Tuning a nanobody against a Marsarchaeota transcription elongation factor

The starting design is a 120-residue nanobody that rests mainly through CDR2 and CDR3 on a transcription elongation factor from Candidatus Marsarchaeota, or possibly one domain of it. All structures here, and all calls on whether binding rises, falls or holds, are computed rather than measured.

Target: MGWIIGMGGRRRKRKIVLKTKRTPPKVFRCPICEGFPLRLDVEKDGAVTAKCAYCGLTKSFSVAAGSEPIDAYYALLSMLGGENLG

Starting nanobody: QVQLVESGGGLVQAGGSLRLSCAASGSISSFNVMGWYRQAPGKQREVVATSSKGRPPIYADSVKGRFTISRDNDKNTVDLQMNNLKPEDTADYYCRAVWFAPYYPIPLYWGQGTQVTVSS

Folding the sequences together gives this model.
């Protein structure tokens, strides 16, 4: 649960409800279009959803359980391949 | 199998202009993202510009206002117009095309490159 945003008595859209600690998704420069943002949502079990709002890249994949967003980012880079495809 | 062939490189004096073209063996409308990259001697390859379908181009800060990427569906090319060239723009320039595939790795296609030399 985030914090209160918008209008209302206790800014109902922003918060008051018991704050739940959650690691926010990390945003990165997209390796495909070089734009922002590439959003990486990493679940605790290692499930990853990568979405670039600019070029439309959408990928789902898995990394080791407990991985951080930066680890998922490097995994995505490896999926792109490092070699020319003739 | 996609082939990309760059052309238009050469020697030019600082302040001059060049137009690079990237011809594709398949229709450029099939690629989600196309772009130009460059690599100067002893340096890592860097992005110059990308063209994503339905979006404005993205440019490296070092080339904004001087370079323009465009897709030419009639010639089936992705072009890079380079104006007000500087010695720092000297590099091998590579075209890249990206197709979003349902499998991974995502197919990336690179050209062989064209050399640009900007003299003082």
């Amino acid at each position: 649960m985030g914090w209160i945003i918008g209008m209302g008595g206790r800014r109902r859209k922003r918060k008051i409800v018991l704050k739940t600690k959650r690691t926010p998704p990390k945003v990165f420069r997209c390796p495909i279009c070089e734009g922002f943002p590439l959003r990486l949502d990493v679940e605790k079990d290692g499930a990853v959803t990568a979405k670039c709002a600019y070029c439309g890249l959408t990928k789902s994949f898995s990394v080791a359980a407990g991985s951080e967003p930066i680890d998922a980012y490097y995994a995505l880079l490896s999926m792109l391949g490092g070699e020319n495809l003739g | 199998q996609v082939q990309l062939v760059e052309s238009g490189g050469g020697l030019v004096q600082a302040g001059g202009s060049l137009r690079l073209s990237c011809a594709a063996s398949g229709s450029i409308s099939s690629f989600n993202v196309m772009g130009w990259y460059r690599q100067a001697p002893g340096k890592q390859r860097e992005v110059v510009a990308t063209s994503s379908k339905g979006r404005p181009p993205i440019y490296a800060d070092s080339v904004k206002g001087r370079f323009t990427i465009s897709r030419d569906n009639d010639k089936n090319t992705v072009d890079l117009q380079m104006n007000n060239l500087k010695p720092e723009d000297t590099a091998d320039y590579y075209c890249r095309a990206v197709w979003f595939a349902p499998y991974y790795p995502i197919p990336l296609y690179w050209g062989q490159g064209t050399q640009v030399t900007v003299s003082s």

Numbering runs sequentially along each chain, with no antibody scheme, and residues are the binder's unless marked as the target's. Two target loops, P31 to G35 and A53 to C55, form the heart of the site. V33, V98 and F100 gather around target I32, while T50, R55 and R96 hydrogen bond to the loops' backbone. CDR3 also reaches along a target strand at L57 and K59 and across to target M79 and L80. Each trial makes its swaps on the incumbent, the best design so far.

Trial 1 pairs F100W with Y109W, and with both in place, predicted binding is about the same as for the starting design. W100 covers the same target I32, C55, G56 and L57 as phenylalanine, so the patch seems to have room for a larger ring. W109 reaches target N84 where tyrosine had no steady partner, but without evident gain. Neither swap is kept.

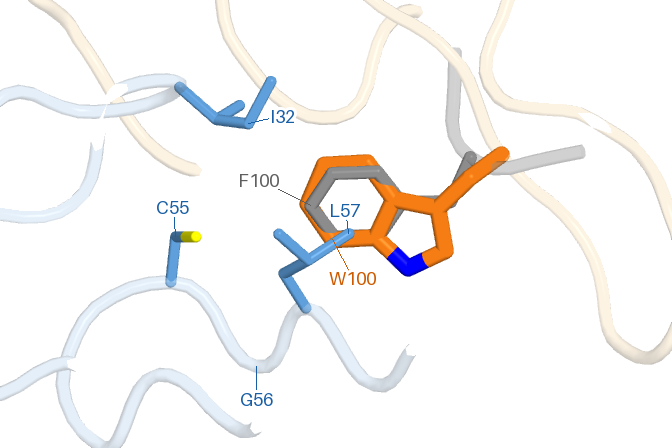
F100W beside target I32, C55, G56 and L57, with the old side chain gray, the new one orange and target residues blue. In every panel, a dashed line is a polar contact in that particular model; only those that persist from model to model count as bonds in the text.

The short version for trial 2, with A101G, P102S and Y104S: likely no change in computed binding. Position 101 has no steady contact either way, and 102 still only grazes target K59. Y104 rests on target M79, whereas S104 merely brushes it and target K59, suggesting that this ring contributes little. The incumbent stays.

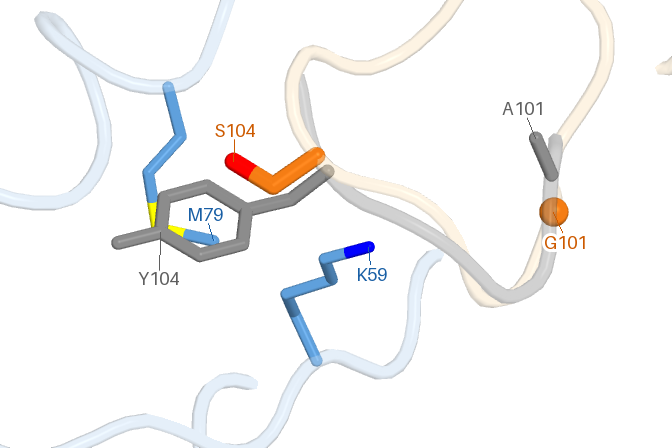
Y104S and A101G, shown with target K59 and M79.

In trial 3, the verdict on R55P, P102N and Y109V is sharply reduced predicted binding. The variant has no reliable pose, so only the old contacts offer clues. R55 lies against target Y54 and hydrogen bonds to the backbone of target A53 and Y54. Proline cannot donate such bonds, and since the other two positions hardly engage the target, R55P is the leading suspect.

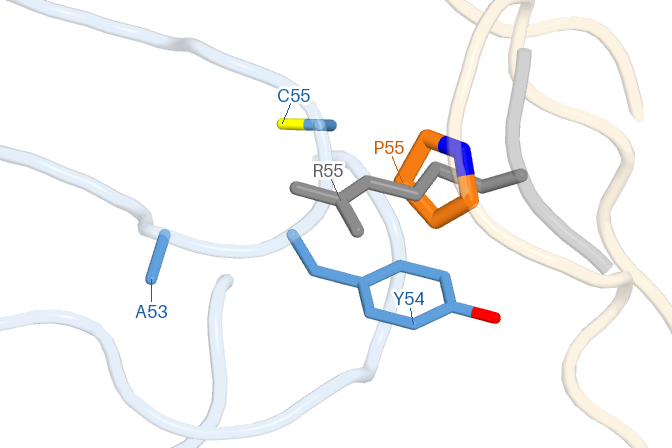
R55P overlaid on the incumbent's pose, with target A53, Y54 and C55.

Computationally, the trial 4 binder carrying R55W, F100V and P105S compares very unfavorably with the incumbent, and its placement is uncertain. Tryptophan is a poor mimic of arginine's flexible hydrogen bonding, and valine lacks the broad face that F100 lays over target I32 and L57. Either could explain the drop, and although P105 only skims target M79, replacing it could loosen the loop.

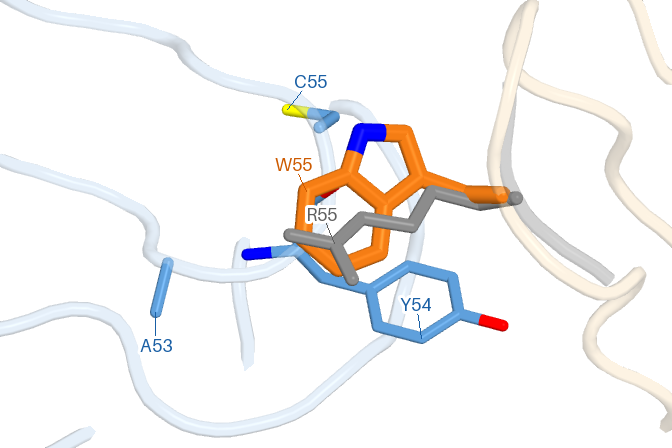
R55W overlaid on the incumbent's pose, with target A53, Y54 and C55.

With I58V and F100H in place for trial 5, modelled binding is far weaker than the incumbent's, and no dependable pose emerges. Valine shortens a side chain that touches target E34 and Y54. Histidine offers a smaller, more polar ring to the greasy target I32 and L57. Both could cost packing, and the trial cannot separate them.

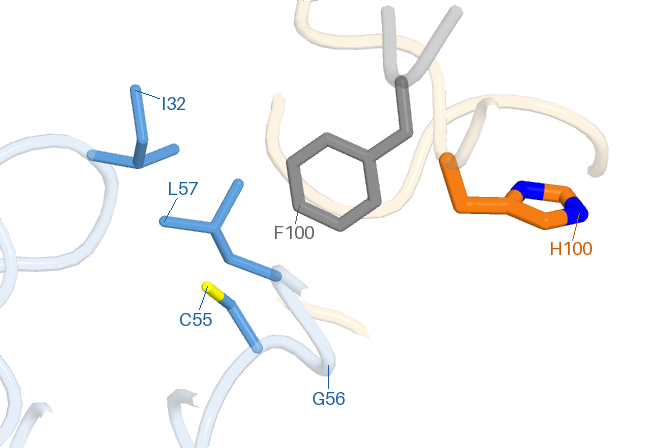
F100H with target I32, C55, G56 and L57.

Trial 6 brings I58F, A101N and L108I, and the short version is that binding is expected to be worse. F58 keeps target E34 but loses target Y54, perhaps because a flat ring fits less well there than a branched chain. Position 101 stays out of contact, and I108 meets target L80 as leucine does. A new backbone hydrogen bond from Y104 to target K59 does not make up the difference.

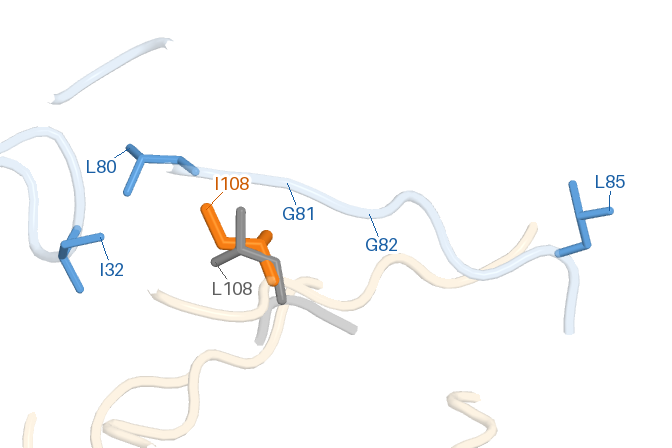
L108I among target I32, L80, G81, G82 and L85.

For S52Y and L108I in trial 7, the computed verdict is greatly reduced binding, with no trustworthy pose. The small S52 sits directly against target C55, where tyrosine may simply be too bulky. L108I preserved its contact in the previous trial, which makes it the less likely cause without clearing it.

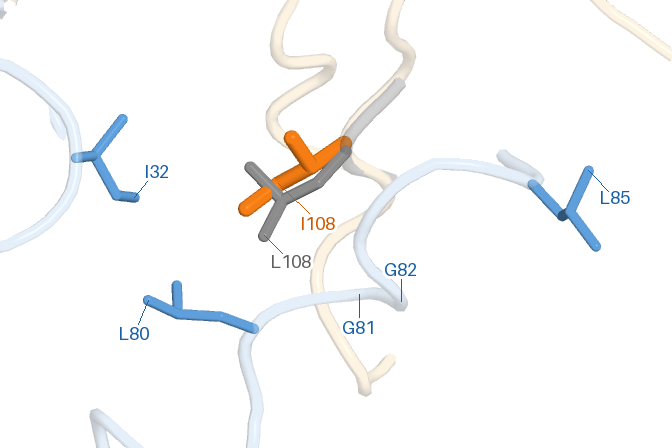
L108I with target I32, L80 and nearby residues.

In the calculations, trial 8's binder with S52D and R96K fares far worse than the incumbent and cannot be placed with confidence. Aspartate would press a negative charge against target C55. Lysine keeps R96's charge, but may lack the reach and geometry to hydrogen bond to the backbone of target I32. Both are plausible causes.

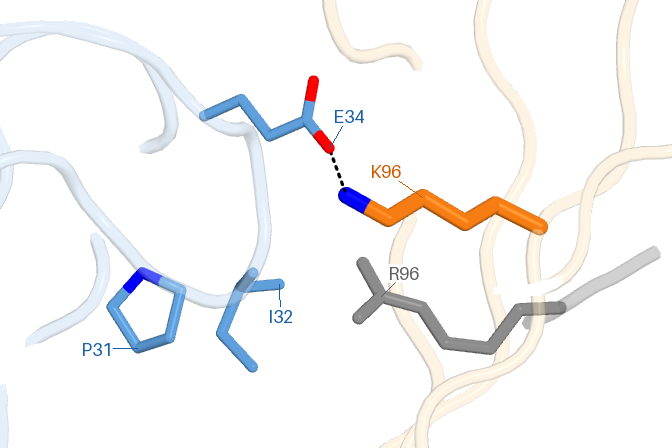
R96K with target P31, I32 and E34.

Once S52I and F100Y are in place in trial 9, predicted binding is much weaker than the incumbent's. There is no settled pose to inspect. Isoleucine might crowd target C55, or the tyrosine hydroxyl might sit badly in the patch around target I32 and L57. This trial alone cannot say which.

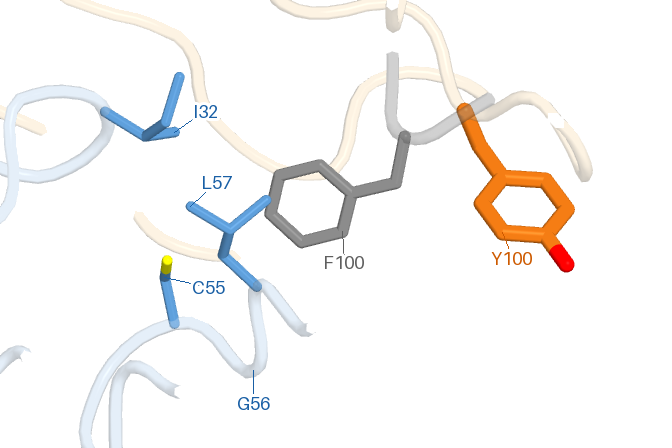
F100Y overlaid on the incumbent's pose, with target I32, C55, G56 and L57.

The short version for V33A and Y103V, trial 10: far worse predicted binding, with the pose unresolved. V33 nestles among target I32, C33 and C55, so trimming it to alanine probably leaves a gap in the center. Y103 bonds to target K59 through its backbone, which valine could also do, though it might reshape the loop.

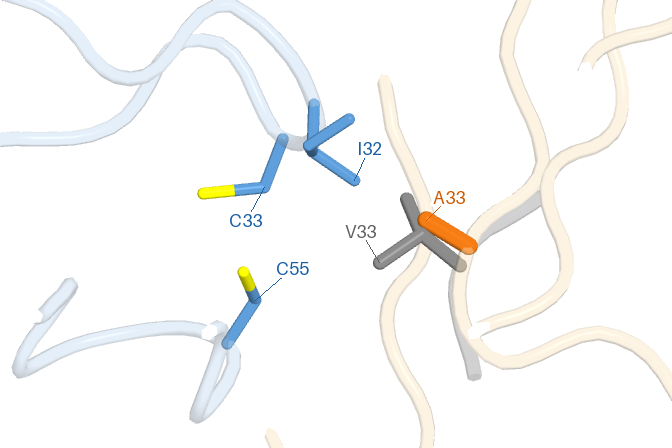
V33A with target I32, C33 and C55.

The modelled verdict on trial 11, F100Y with P105G, is essentially unchanged binding. Y100 keeps all of phenylalanine's partners, and position 105 trades a faint touch on target M79 for one on target K59. Tyrosine is therefore tolerated at 100, at least here, which points to S52I as the likelier problem in trial 9. The starting design remains the incumbent.

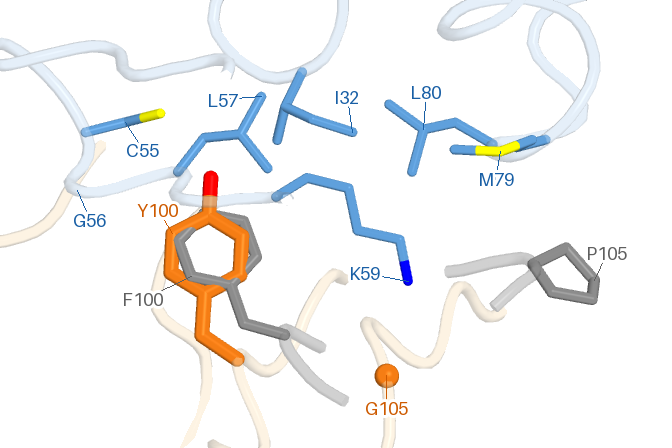
F100Y and P105G with target residues including I32, L57, K59 and M79.

Computationally, the binder carrying I58T and Y104V in trial 12 binds less well than the incumbent. T58 gives up target E34 and Y54 and only brushes target C33, while V104 still meets target M79. Elsewhere, Y37 gains contact with target E34 and I106 forms a backbone hydrogen bond with target G81, without rescuing the design. As in trial 6, the drop coincides with position 58 leaving target Y54.

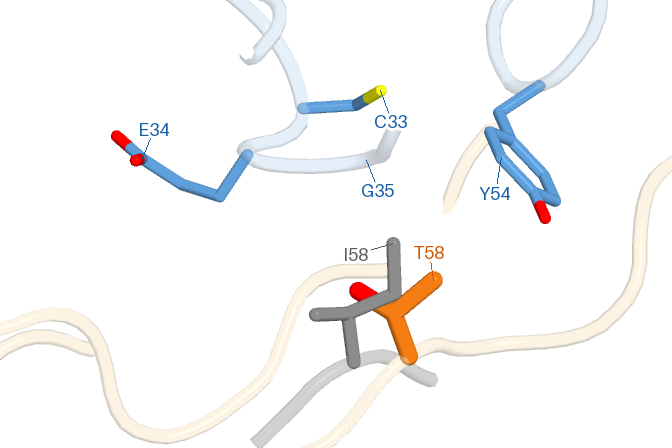
I58T with target C33, E34, G35 and Y54.

With S52V, P107K and L108I in place for trial 13, predicted binding is stronger than the incumbent's. V52 keeps target C55 and adds target Y54. Valine may be just large enough to fill this spot, where isoleucine and tyrosine would crowd it and aspartate would bury a charge. K107 grazes target N84 where proline had no steady contact, and I108 leaves target L80 for light touches on target I32 and N84. V52 offers the clearest explanation, but no swap is isolated. All three carry forward into the new incumbent.

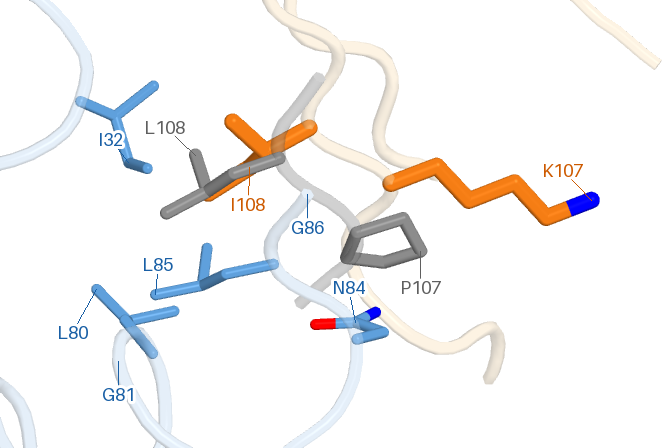
L108I and P107K with target residues including I32, L80 and N84.

Trial 14 makes T50V and I106V, and in short, the prediction is better binding. V50 has nearly threonine's shape and still touches target C33 and E34, but drops the hydrogen bond to the target C33 backbone. That bond may barely have repaid the cost of taking a hydroxyl out of water. Position 106 exchanges contact with target L57 and a backbone hydrogen bond to target N84 for packing against target K59 and L80, while V33 loses target C55. The contacts alone don't explain the gain. Both swaps join the incumbent.

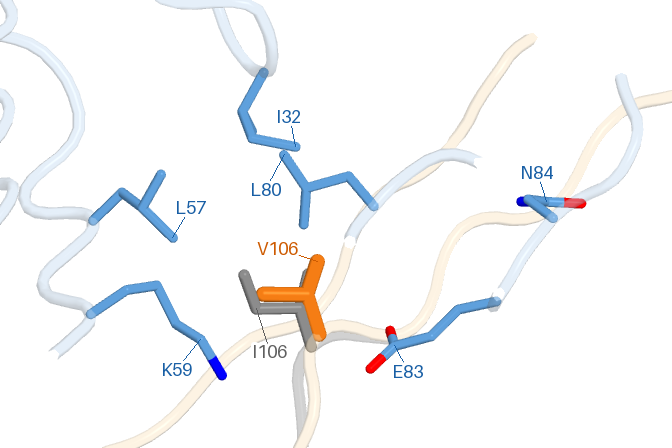
I106V with target residues including L57, K59, L80 and N84.

The verdict on Y104N and V106I in trial 15 is roughly unchanged predicted binding. N104 loses tyrosine's faint touch on target K59, again suggesting that this side chain matters little. I106 keeps target K59 and leans on target L57 instead of L80. Since restoring isoleucine costs nothing obvious, T50V may be the larger contributor to trial 14. Neither new swap is kept.

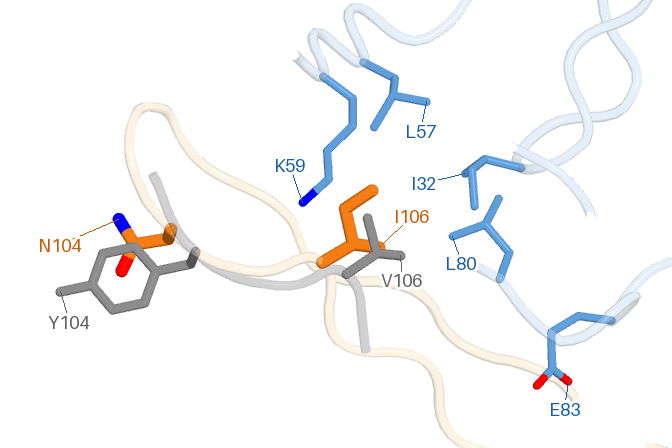
V106I and Y104N with target I32, L57, K59, L80 and E83.

As computed, trial 16's binder with V50L, P56T and R96P binds far less favorably than the incumbent and has no credible pose. Leucine may overfill the space by target C33 and E34, and threonine may relax the backbone through which P56 bonds to target Y54. Proline removes the side chain that bonds R96 to the backbone of target P31 and I32, and could distort the base of CDR3. The blame cannot be apportioned.

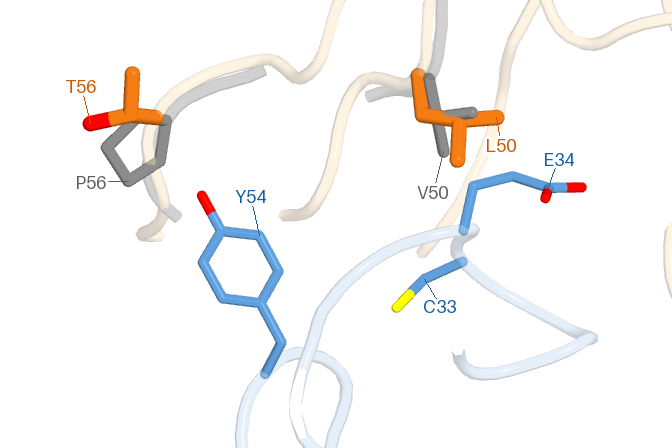
V50L and P56T overlaid on the incumbent's pose, with target C33, E34 and Y54.

The best design overall is the one from trial 14, carrying T50V, S52V, I106V, P107K and L108I. It is predicted to bind far better than the start, with moderate confidence in the modelled interface.

Final nanobody: QVQLVESGGGLVQAGGSLRLSCAASGSISSFNVMGWYRQAPGKQREVVAVSVKGRPPIYADSVKGRFTISRDNDKNTVDLQMNNLKPEDTADYYCRAVWFAPYYPVKIYWGQGTQVTVSS

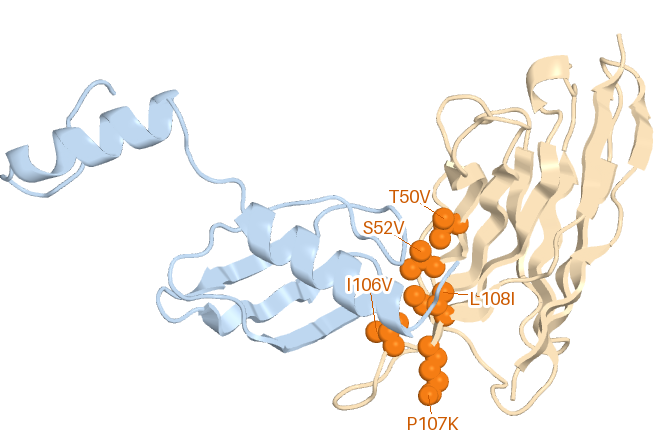
The whole final complex, with the target pale blue, the binder pale orange and the side chains that differ from the start as orange spheres.

For this target, the predictions favor compact nonpolar side chains against the two loops: valine at 33, 50, 52 and 98, and isoleucine at 58 against target Y54. Position 100 suits a large aromatic ring, whether phenylalanine, tyrosine or tryptophan. They also favor keeping R55, P56 and R96 as hydrogen bonding anchors, while framework Y37 and V47 meet target E34. Valine or isoleucine serves at 106, and 101, 102, 104, 105 and 109 look forgiving.

The cautions are inferences, because every trial combines swaps. The predictions lean against shrinking 33, enlarging 50 or 52 beyond valine, putting a negative charge at 52, losing position 58's hold on target Y54, using valine or histidine at 100, and replacing either anchoring arginine.